The target was the nucleoid-associated protein JO225_14110 from Vulcanimicrobiota bacterium.

Target sequence: MNNQMMNQLRKMQQEMAKAQDEIQSTTVEGVAGGSVVKLTMAGDFRVTKIALDRSVVDADDVETLEDLIIAAFNDARGKAEEFAAKRMGSVTGGIKIPGM

Starting nanobody, numbered sequentially along the chain: EVQLQASGGGLVQAGGSLRLSCAASGRTFILPSMAWFRQAPGKEREFVTAILGRRGFASYTDSVKGRFTISRDNAKNTVYLEMNSLKPEDTAVYYCATRAPGRSGSGHTTSSYDYWGQGTQVTVSS

This is the structural model for those sequences.
């Protein structure tokens, strides 16, 4: 590897760190059941909020609420993964590095 | 013990529609939740859609959202899957599944369902 490639790799590492910080500070919203469950998730997959519509709260059917919470979590996770992939892709898409 | 009979599969051209049915019989119980899974050749069985609880909240995998609609007729103990705008990648054996009355959410994995139908073949030609 020559010195120009090493400098480009160092710049990319710095931009990757900035992208990771932005990803961790960004939130997305997952929804389920026609939005009766809404779940807010940070880019590092921490859940920061859950909002429930009264129509989904039923003491005689807790299993349905549990399933919808899981569905909303997985919807949010997919959106967070998509954002992270796009943001990190903008850092790496211009330079090809052997073994990357 | 519950028995599930899936039906309505067939051969259809891309862009076509099919309606699948899953009839439950056996021991008296109400179907609080019912799911459809599918398995394409050489692939793992994957979740497609579910209708949940007495109020019938629907959940869909992303690849079928807007094209498939799940519904339920409680009087007939039957769940339907309306499949529109079919694509060759929808080709699979479609299985309906339900689970014994329970108390904890389990998501939409194959291990989360206790009773399975034999499946019905859906083939979408280009």
């Amino acid at each position: 590897m020559n010195n120009q490639m090493m400098n480009q790799l160092r710049k990319m590492q710095q931009e990757m760190a900035k992208a990771q910080d932005e990803i961790q500070s960004t939130t997305v919203e997952g929804v389920a059941g026609g939005s009766v469950v809404k779940l807010t998730m940070a880019g590092d997959f921490r859940v920061t909020k859950i909002a429930l519509d009264r129509s989904v709260v039923d003491a005689d059917d807790v299993e349905t609420l549990e399933d919808l919470i899981i569905a909303a979590f997985n919807d949010a996770r997919g959106k967070a993964e998509e954002f992270a992939a796009k943001r990190m892709g903008s850092v790496t898409g211009g330079i090809k590095i052997p073994g990357m | 013990e519950v028995q599930l009979q899936a039906s309505g599969g067939g051969l259809v051209q891309a862009g076509g529609s099919l309606r699948l049915s899953c009839a439950a019989s056996g021991r008296t119980f109400i179907l609080p939740s019912m799911a459809w899974f599918r398995q394409a050749p050489g692939k793992e069985r994957e979740f497609v859609t579910a209708i949940l609880g007495r109020r019938g909240f629907a959940s869909y995998t992303d690849s079928v959202k807007g094209r498939f609609t799940i519904s339920r007729d409680n009087a007939k103990n039957t769940v339907y899957l309306e499949m529109n705008s079919l694509k060759p990648e929808d080709t699979a054996v479609y299985y309906c599944a339900t689970r014994a009355p329970g108390r904890s959410g389990s998501g939409h994995t194959t291990s989360s369902y206790d009773y399975w139908g034999q499946g019905t073949q859906v083939t979408v030609s280009s």

All structures and binding effects described here were computed, and none was measured.

## Trial 1: R55D+G105H

R55D reversed a charge in the binder's CDR2, and G105H added an imidazole ring in CDR3. The starting design, which served as the first parent sequence, could not be placed reliably on the target, so the old residues' contacts were unknown. With R55D+G105H, the binder's predicted hold on the target loosened. The variant's placement was also uncertain, leaving the loss unexplained.

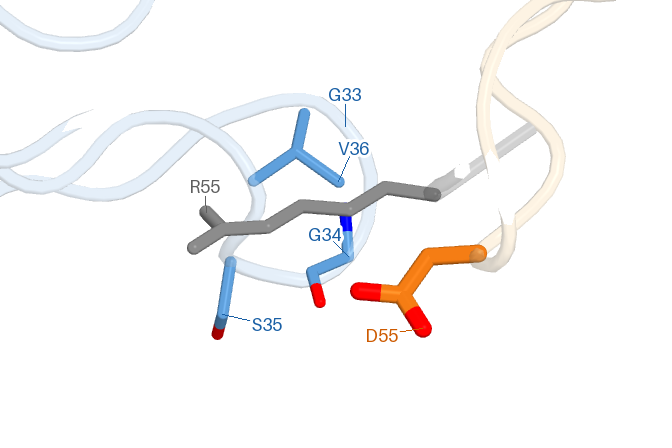
R55D near target G33, G34, S35 and V36, with the old binder laid onto the new pose, the old side chain gray, the new one orange and target residues blue. Dashes in these pictures mark polar contacts in a single prediction; the discussion ignores those that don't recur across predictions.

## Trial 2: F57Y+H108E

F57Y added a hydroxyl in CDR2, and H108E put an acid in CDR3, again at positions with no known partners. For this binder, the pair was predicted to hinder binding. No dependable structure emerged to suggest why.

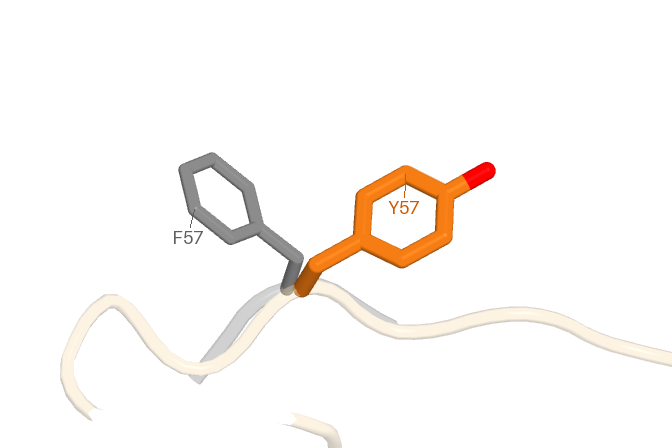
F57Y, with the old binder laid onto the new pose and no target residue close enough to draw.

## Trial 3: G53L+G107Y

Glycines in CDR2 and CDR3, their contacts undefined, received bulky side chains. According to the structural model, G53L+G107Y decreased binding to the target. Either loop may have needed glycine's flexibility, but there were no trustworthy contacts to test that idea.

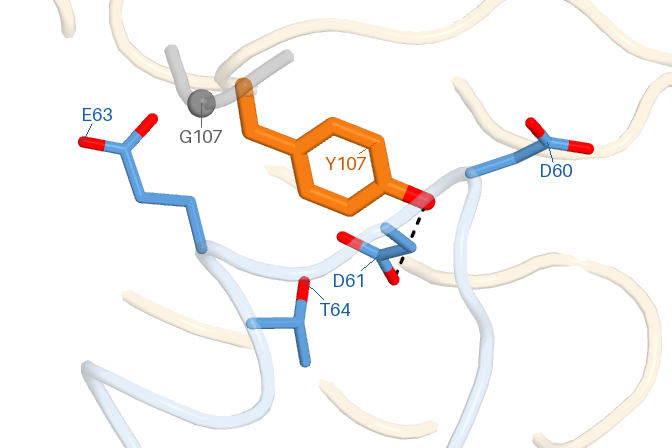
G107Y near target D60, D61, E63 and T64, with the old binder laid onto the new pose.

## Trial 4: S59N+S104P

Two serines with no established contacts became an asparagine in CDR2 and a proline in CDR3. Judged against the parent sequence, S59N+S104P conferred improved predicted binding, and both mutations were carried forward.

The binder now adopted a credible pose. Its N59 grazed target A32, G33 and A71, while its P104 brushed target E63 and E66. Such light contacts hardly explained the gain. Proline may have steadied CDR3, but the two effects were not separated.

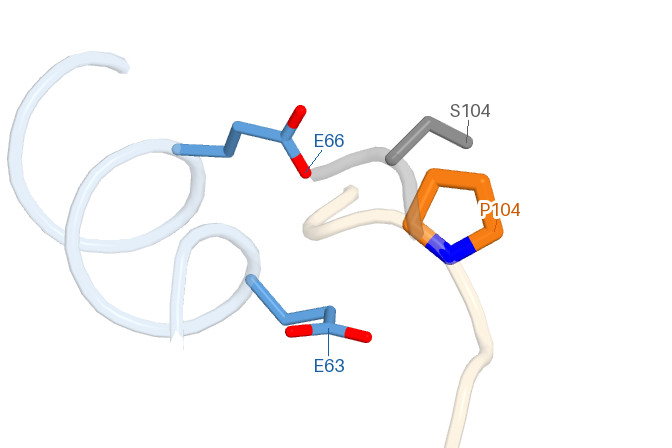
S104P beside target E63 and E66.

## Trial 5: F57Y+H108Q

F57Y modified a CDR2 ring that rested against target V36, S55, V56, T64 and L68, a largely nonpolar patch. H108Q replaced a CDR3 histidine with no lasting contact. Together, the mutations compromised predicted affinity for the target. The pose became uncertain, so neither a poorly accommodated hydroxyl nor an altered CDR3 could be identified as the cause.

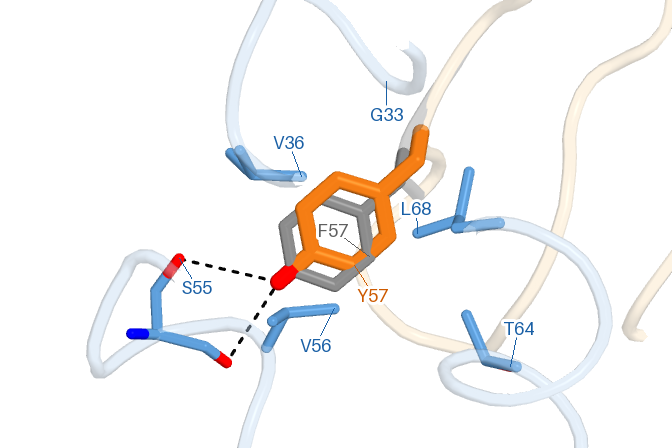
F57Y among target G33, V36, S55, V56, T64 and L68.

## Trial 6: P104Y+G105L

Both mutations enlarged CDR3 residues. Binder P104 had lightly touched target E63 and E66, and the backbone of binder G105 had hydrogen-bonded to that same E66. Carrying P104Y+G105L, the modelled complex appeared less stable than that of the parent sequence. New contacts could not be assigned. Replacing an adjacent proline and glycine, both with unusual backbone preferences, may have reshaped the loop facing the target helix.

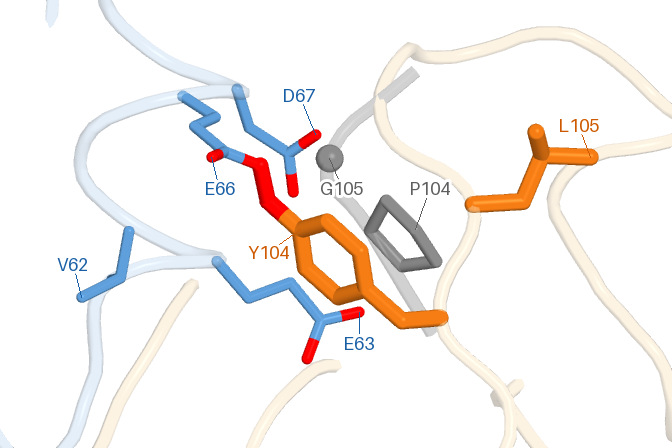
P104Y+G105L near target V62, E63, E66 and D67.

## Trial 7: N59K+R99K

Lysine replaced both N59 in CDR2, which had skimmed target A32, G33 and A71, and R99 in CDR3, which had formed a salt bridge with target D67. With N59K+R99K, the binder's computed hold loosened sharply, and no reliable pose remained.

Lysine kept the charge at binder position 99 but lacked arginine's broad guanidinium group for pairing with a carboxylate. At position 59 it brought charge toward small, uncharged target residues. Either change could have been costly.

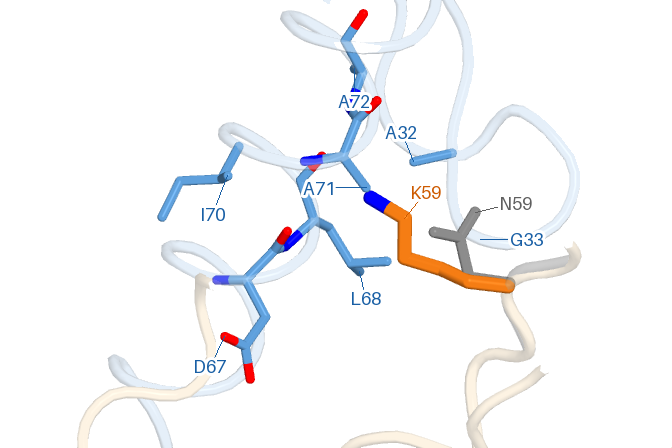
N59K near target A32, G33, D67, L68 and A71, with the variant laid onto the parent's pose.

## Trial 8: G53Q+S106R

Long polar side chains replaced two residues that had hydrogen-bonded through their backbones, CDR2's G53 to target T64 and CDR3's S106 to target D67. G53Q+S106R was predicted to hinder binding severely. The variant had no well-defined placement. Backbone bonds require a close approach, which the added bulk may have prevented despite arginine's favorable charge near target D67.

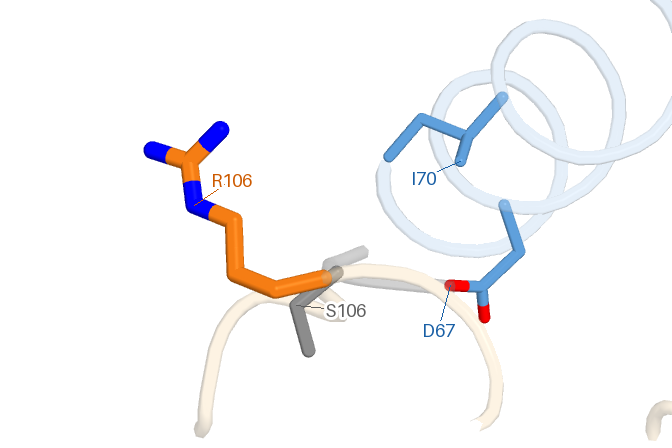
S106R near target D67 and I70, with the variant laid onto the parent's pose.

## Trial 9: S106F

S106F alone replaced the CDR3 serine whose backbone had bonded to target D67. According to the structural model, it decreased binding to the target.

The new ring lay against target D67 and A71, and binder N59 settled onto target A32. However, binder positions 106 and 107 lost their backbone hydrogen bonds to target D67, and binder F57 lost contact with target S55. The added packing apparently did not repay that disruption.

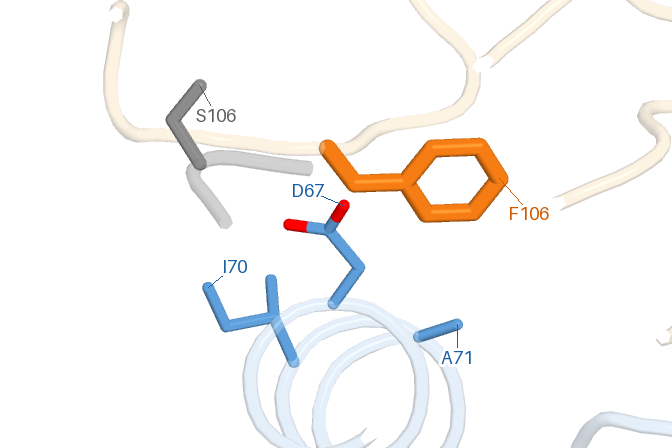
S106F beside target D67, I70 and A71.

## Trial 10: R99H+S106Y

These mutations changed CDR3 partners of target D67, which R99 had engaged through a salt bridge and S106 through its backbone. Judged against the parent sequence, R99H+S106Y conferred greatly diminished predicted binding. The interface could no longer be resolved. Histidine, shorter and mostly neutral, probably could not sustain the salt bridge, and tyrosine may have disturbed the loop much as phenylalanine had.

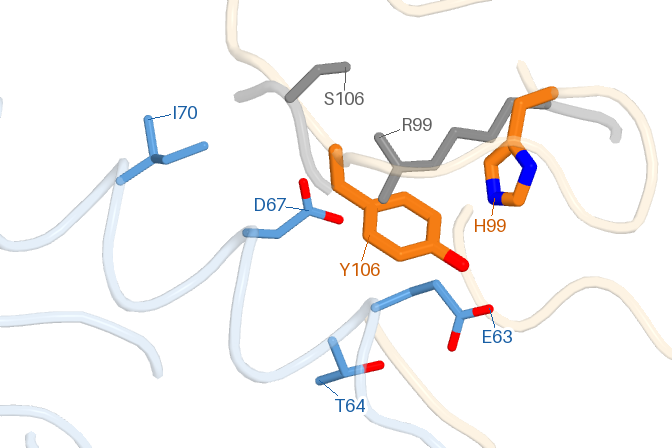
R99H+S106Y near target E63, T64, D67 and I70, with the variant laid onto the parent's pose.

## Trial 11: L52R+R99M

L52R put a charge where a CDR2 leucine had nestled against target L68, and R99M removed the CDR3 charge paired with target D67. The mutations badly compromised predicted affinity, and no convincing pose was found. Both looked like chemical mismatches, with arginine offered to a hydrophobic residue and methionine to an acid, though their shares of the loss were unknown.

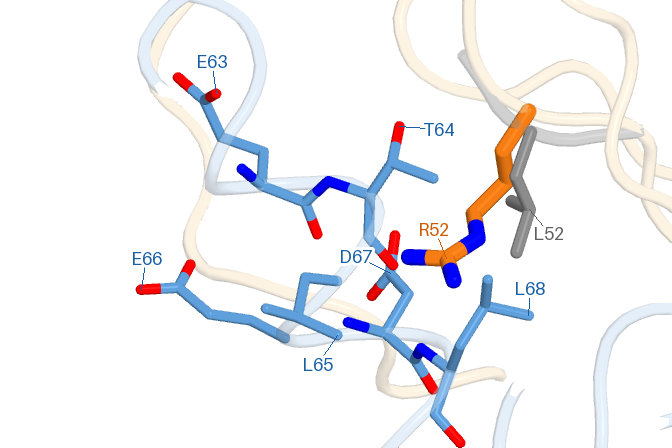
L52R near target T64, D67 and L68, with the variant laid onto the parent's pose.

## Trial 12: R55G+N59S

In CDR2, R55G removed an arginine that had leaned on target S55 and hydrogen-bonded to its backbone. N59S restored serine where asparagine had grazed target A32, G33 and A71. Carrying both, the modelled complex appeared less stable than the parent's. Its geometry was uncertain, but losing the arginine's contacts and undoing part of trial 4 were both plausible causes.

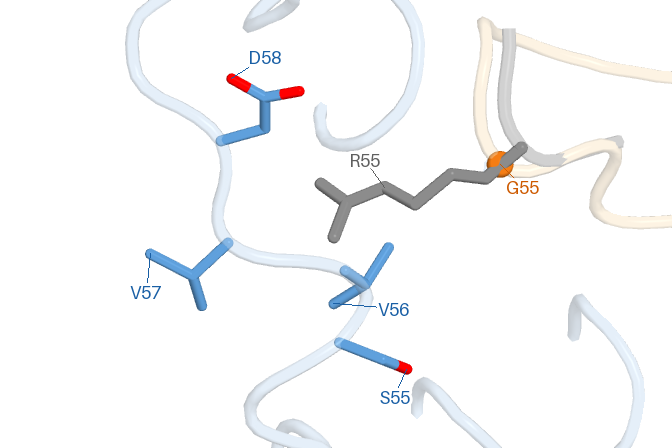
R55G near target S55, V56, V57 and D58.

## Trial 13: N59R

N59R alone changed the CDR2 asparagine at the edge of target A32, G33 and A71. With N59R, the binder's predicted hold loosened drastically. Although no contacts could be trusted, the loss belonged to this one mutation. A long, positive side chain probably fitted poorly beside those small target residues, which also agreed with the result for N59K+R99K.

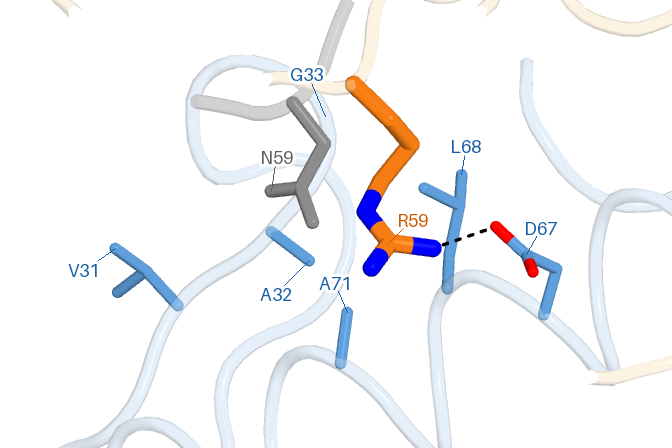
N59R near target V31, A32, G33, D67, L68 and A71.

## Trial 14: F57Y+S106Y

Tyrosines replaced binder F57, seated on the patch around target V36, V56 and L68, and binder S106, whose backbone had bonded to target D67. For this binder, F57Y+S106Y was expected to hinder binding, and the pose was left in doubt. An aromatic at position 106 was a reasonable suspect after S106F, but this pair did not isolate it.

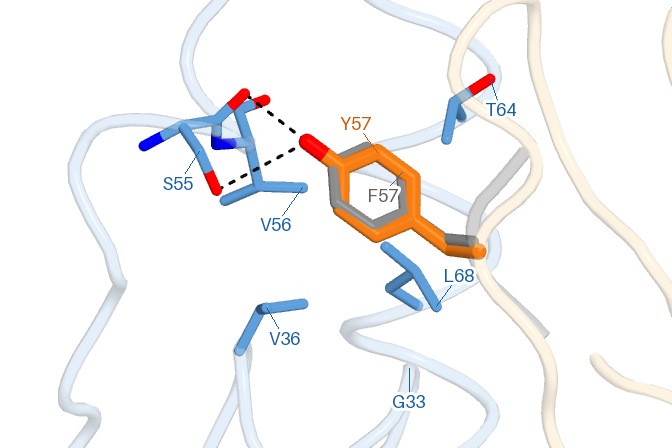
F57Y beside target V36, S55, V56, T64 and L68.

## Trial 15: L31K+F57Y

L31K added a charge in CDR1, where leucine had made no consistent contact. F57Y again modified the ring lying on target V36, S55, V56, T64 and L68. According to the structural model, L31K+F57Y increased binding, and the variant became the parent sequence.

Binder Y57 kept the ring's packing and added hydrogen bonds to the side chain of target S55 and the backbones of target S55 and V56. Binder H108 also came against target D67. Binder K31 had no persistent partner, though its charge may have suited the acidic surface. The tyrosine's bonds offered an attractive explanation, but F57Y had lost in every earlier pairing, so the credit belonged to this combination.

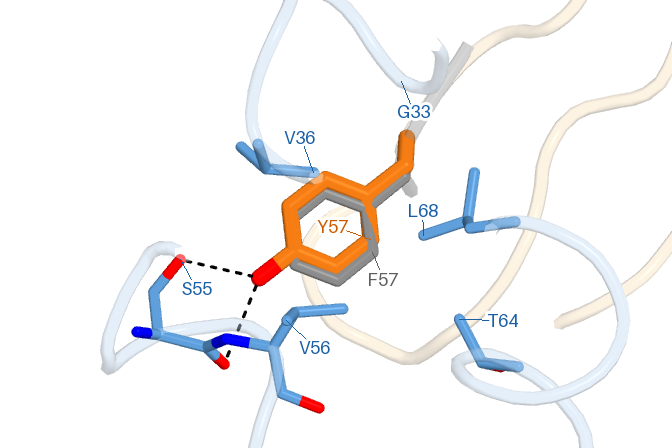
F57Y with target G33, V36, S55, V56, T64 and L68 around it.

## Trial 16: L52F+A58G

In CDR2, L52F enlarged the leucine resting on target L68, and A58G trimmed an alanine in faint contact with target G33 and G34. Judged against the parent sequence, the pair conferred diminished predicted binding.

Binder F52 reached target D67 as well as L68, and binder G58 kept the faint contacts. Binder N59 gained packing against target A32, and binder D62 no longer sat near the like charge of target D75. Against these gains, binder R55 lost its packing with target S55, and binder Y57 lost its hydrogen bond to the backbone of target V56. A larger ring or a looser backbone may have shifted CDR2 away from those partners.

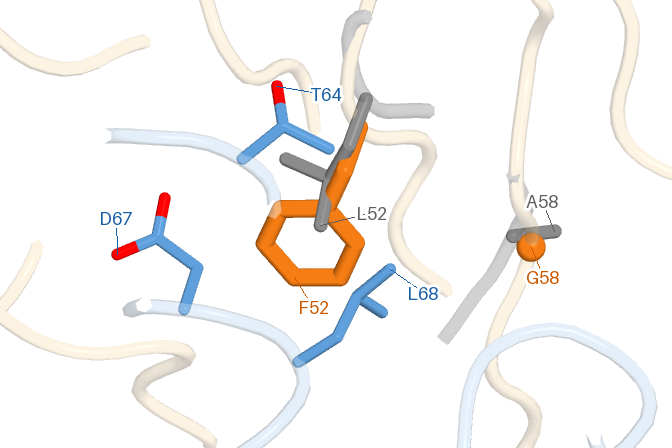
L52F+A58G with target T64, D67 and L68.

## Trial 17: G107I

G107I placed a branched hydrophobic side chain in CDR3, where the glycine backbone had hydrogen-bonded to target D67. The mutation boosted predicted affinity for the target and was kept.

Binder I107 pressed against target D67, binder H108 moved from there to target A71, and the backbone of binder G102 bonded to target E63. The earlier backbone bonds from binder positions 105, 106 and 107 disappeared. Unlike S106F, this mutation seemed to give the loop a new fit along the helix that outweighed the lost bonds.

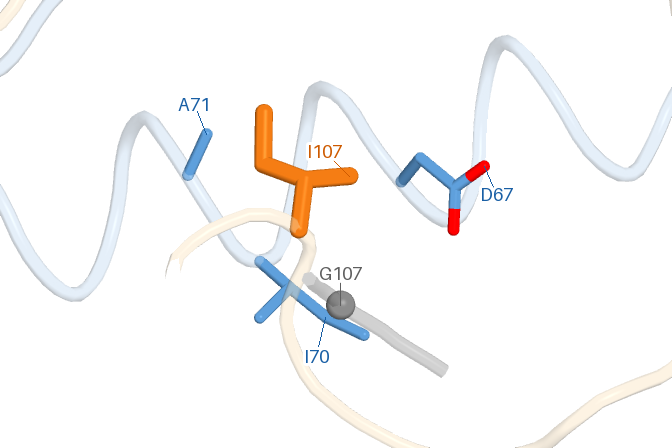
G107I beside target D67, I70 and A71.

## Trial 18: S33P+P104S

S33P introduced a proline in CDR1, while P104S restored the original serine in CDR3. Neither old residue had a sustained target contact in the parent sequence. Carrying S33P+P104S, the modelled complex appeared more stable, and both mutations were retained.

Binder S104 lay against target E63 and E66 and hydrogen-bonded to the latter. Binder P33 just reached target D67, and binder L52 extended its packing to target T64 and D67. Binder K31 exchanged a salt bridge it had by then formed with target E63 for a hydrogen bond to the backbone of target D60, and binder G102 lost its bond to target E63. Serine's hydroxyl probably suited the acidic helix, and proline may have repositioned CDR1, but neither mutation was tested alone.

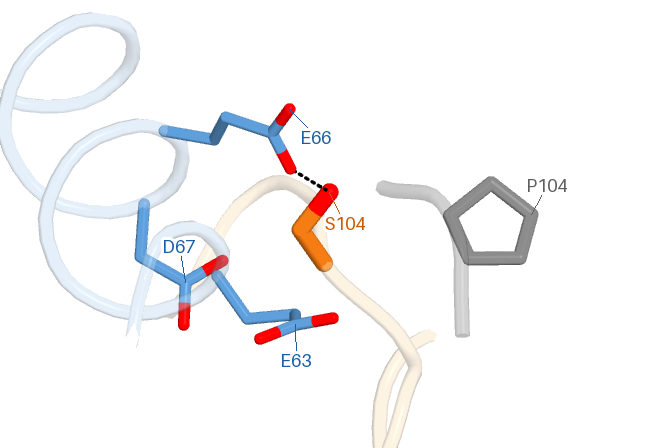
P104S near target E63, E66 and D67, with the old binder laid onto the new pose.

## The resulting design

The best design was L31K+S33P+F57Y+S59N+G107I, from trial 18. Its predicted binding was far better than that of the starting design, although confidence in the modelled interface was only moderate.

Final sequence: EVQLQASGGGLVQAGGSLRLSCAASGRTFIKPPMAWFRQAPGKEREFVTAILGRRGYANYTDSVKGRFTISRDNAKNTVYLEMNSLKPEDTAVYYCATRAPGRSGSIHTTSSYDYWGQGTQVTVSS

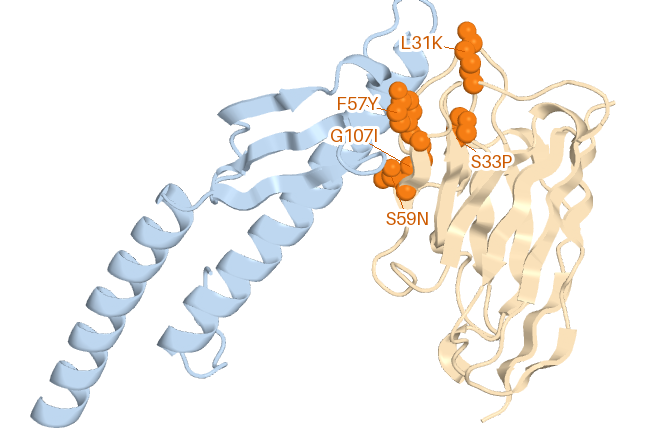
The whole final complex, with the target pale blue, the binder pale orange and side chains that differ from the start shown as orange spheres.

## What the predictions favored

In CDR2, the predictions favored hydrophobic packing edged by polar contacts. An aromatic at binder position 57 covered target V36, V56, T64 and L68, and tyrosine, accepted alongside L31K, added hydrogen bonds to target S55 and V56. Binder L52 supplied an aliphatic side chain against the target helix. Compact residues suited the stretch from target A32 to G34, where binder A58 and N59 bonded to the backbone. Binder R54 formed a salt bridge with target D58 but was never varied, and binder R55 rested on target S55.

Across the acidic helix and the loop before it, the favored binder offered R99 to target D67, a small hydrogen-bonding S104 to target E63 and E66, and K31 to target D60 and D61. The backbone of binder G105 also bonded to target D67. Binder I107 provided branched nonpolar packing against target D67 and A71, with binder H108 beside it, and was the only gain traced to a single mutation.

The predictions most directly disfavored arginine at binder position 59 and phenylalanine at 106. Evidence from paired mutations also argued against other large residues at 106, replacing L52, R55 or R99, and adding bulk at G53 or G105. Although the site was acidic, added positive charge often accompanied large predicted losses, so it seemed best kept near the target's carboxylates and away from its nonpolar patch and close backbone contacts.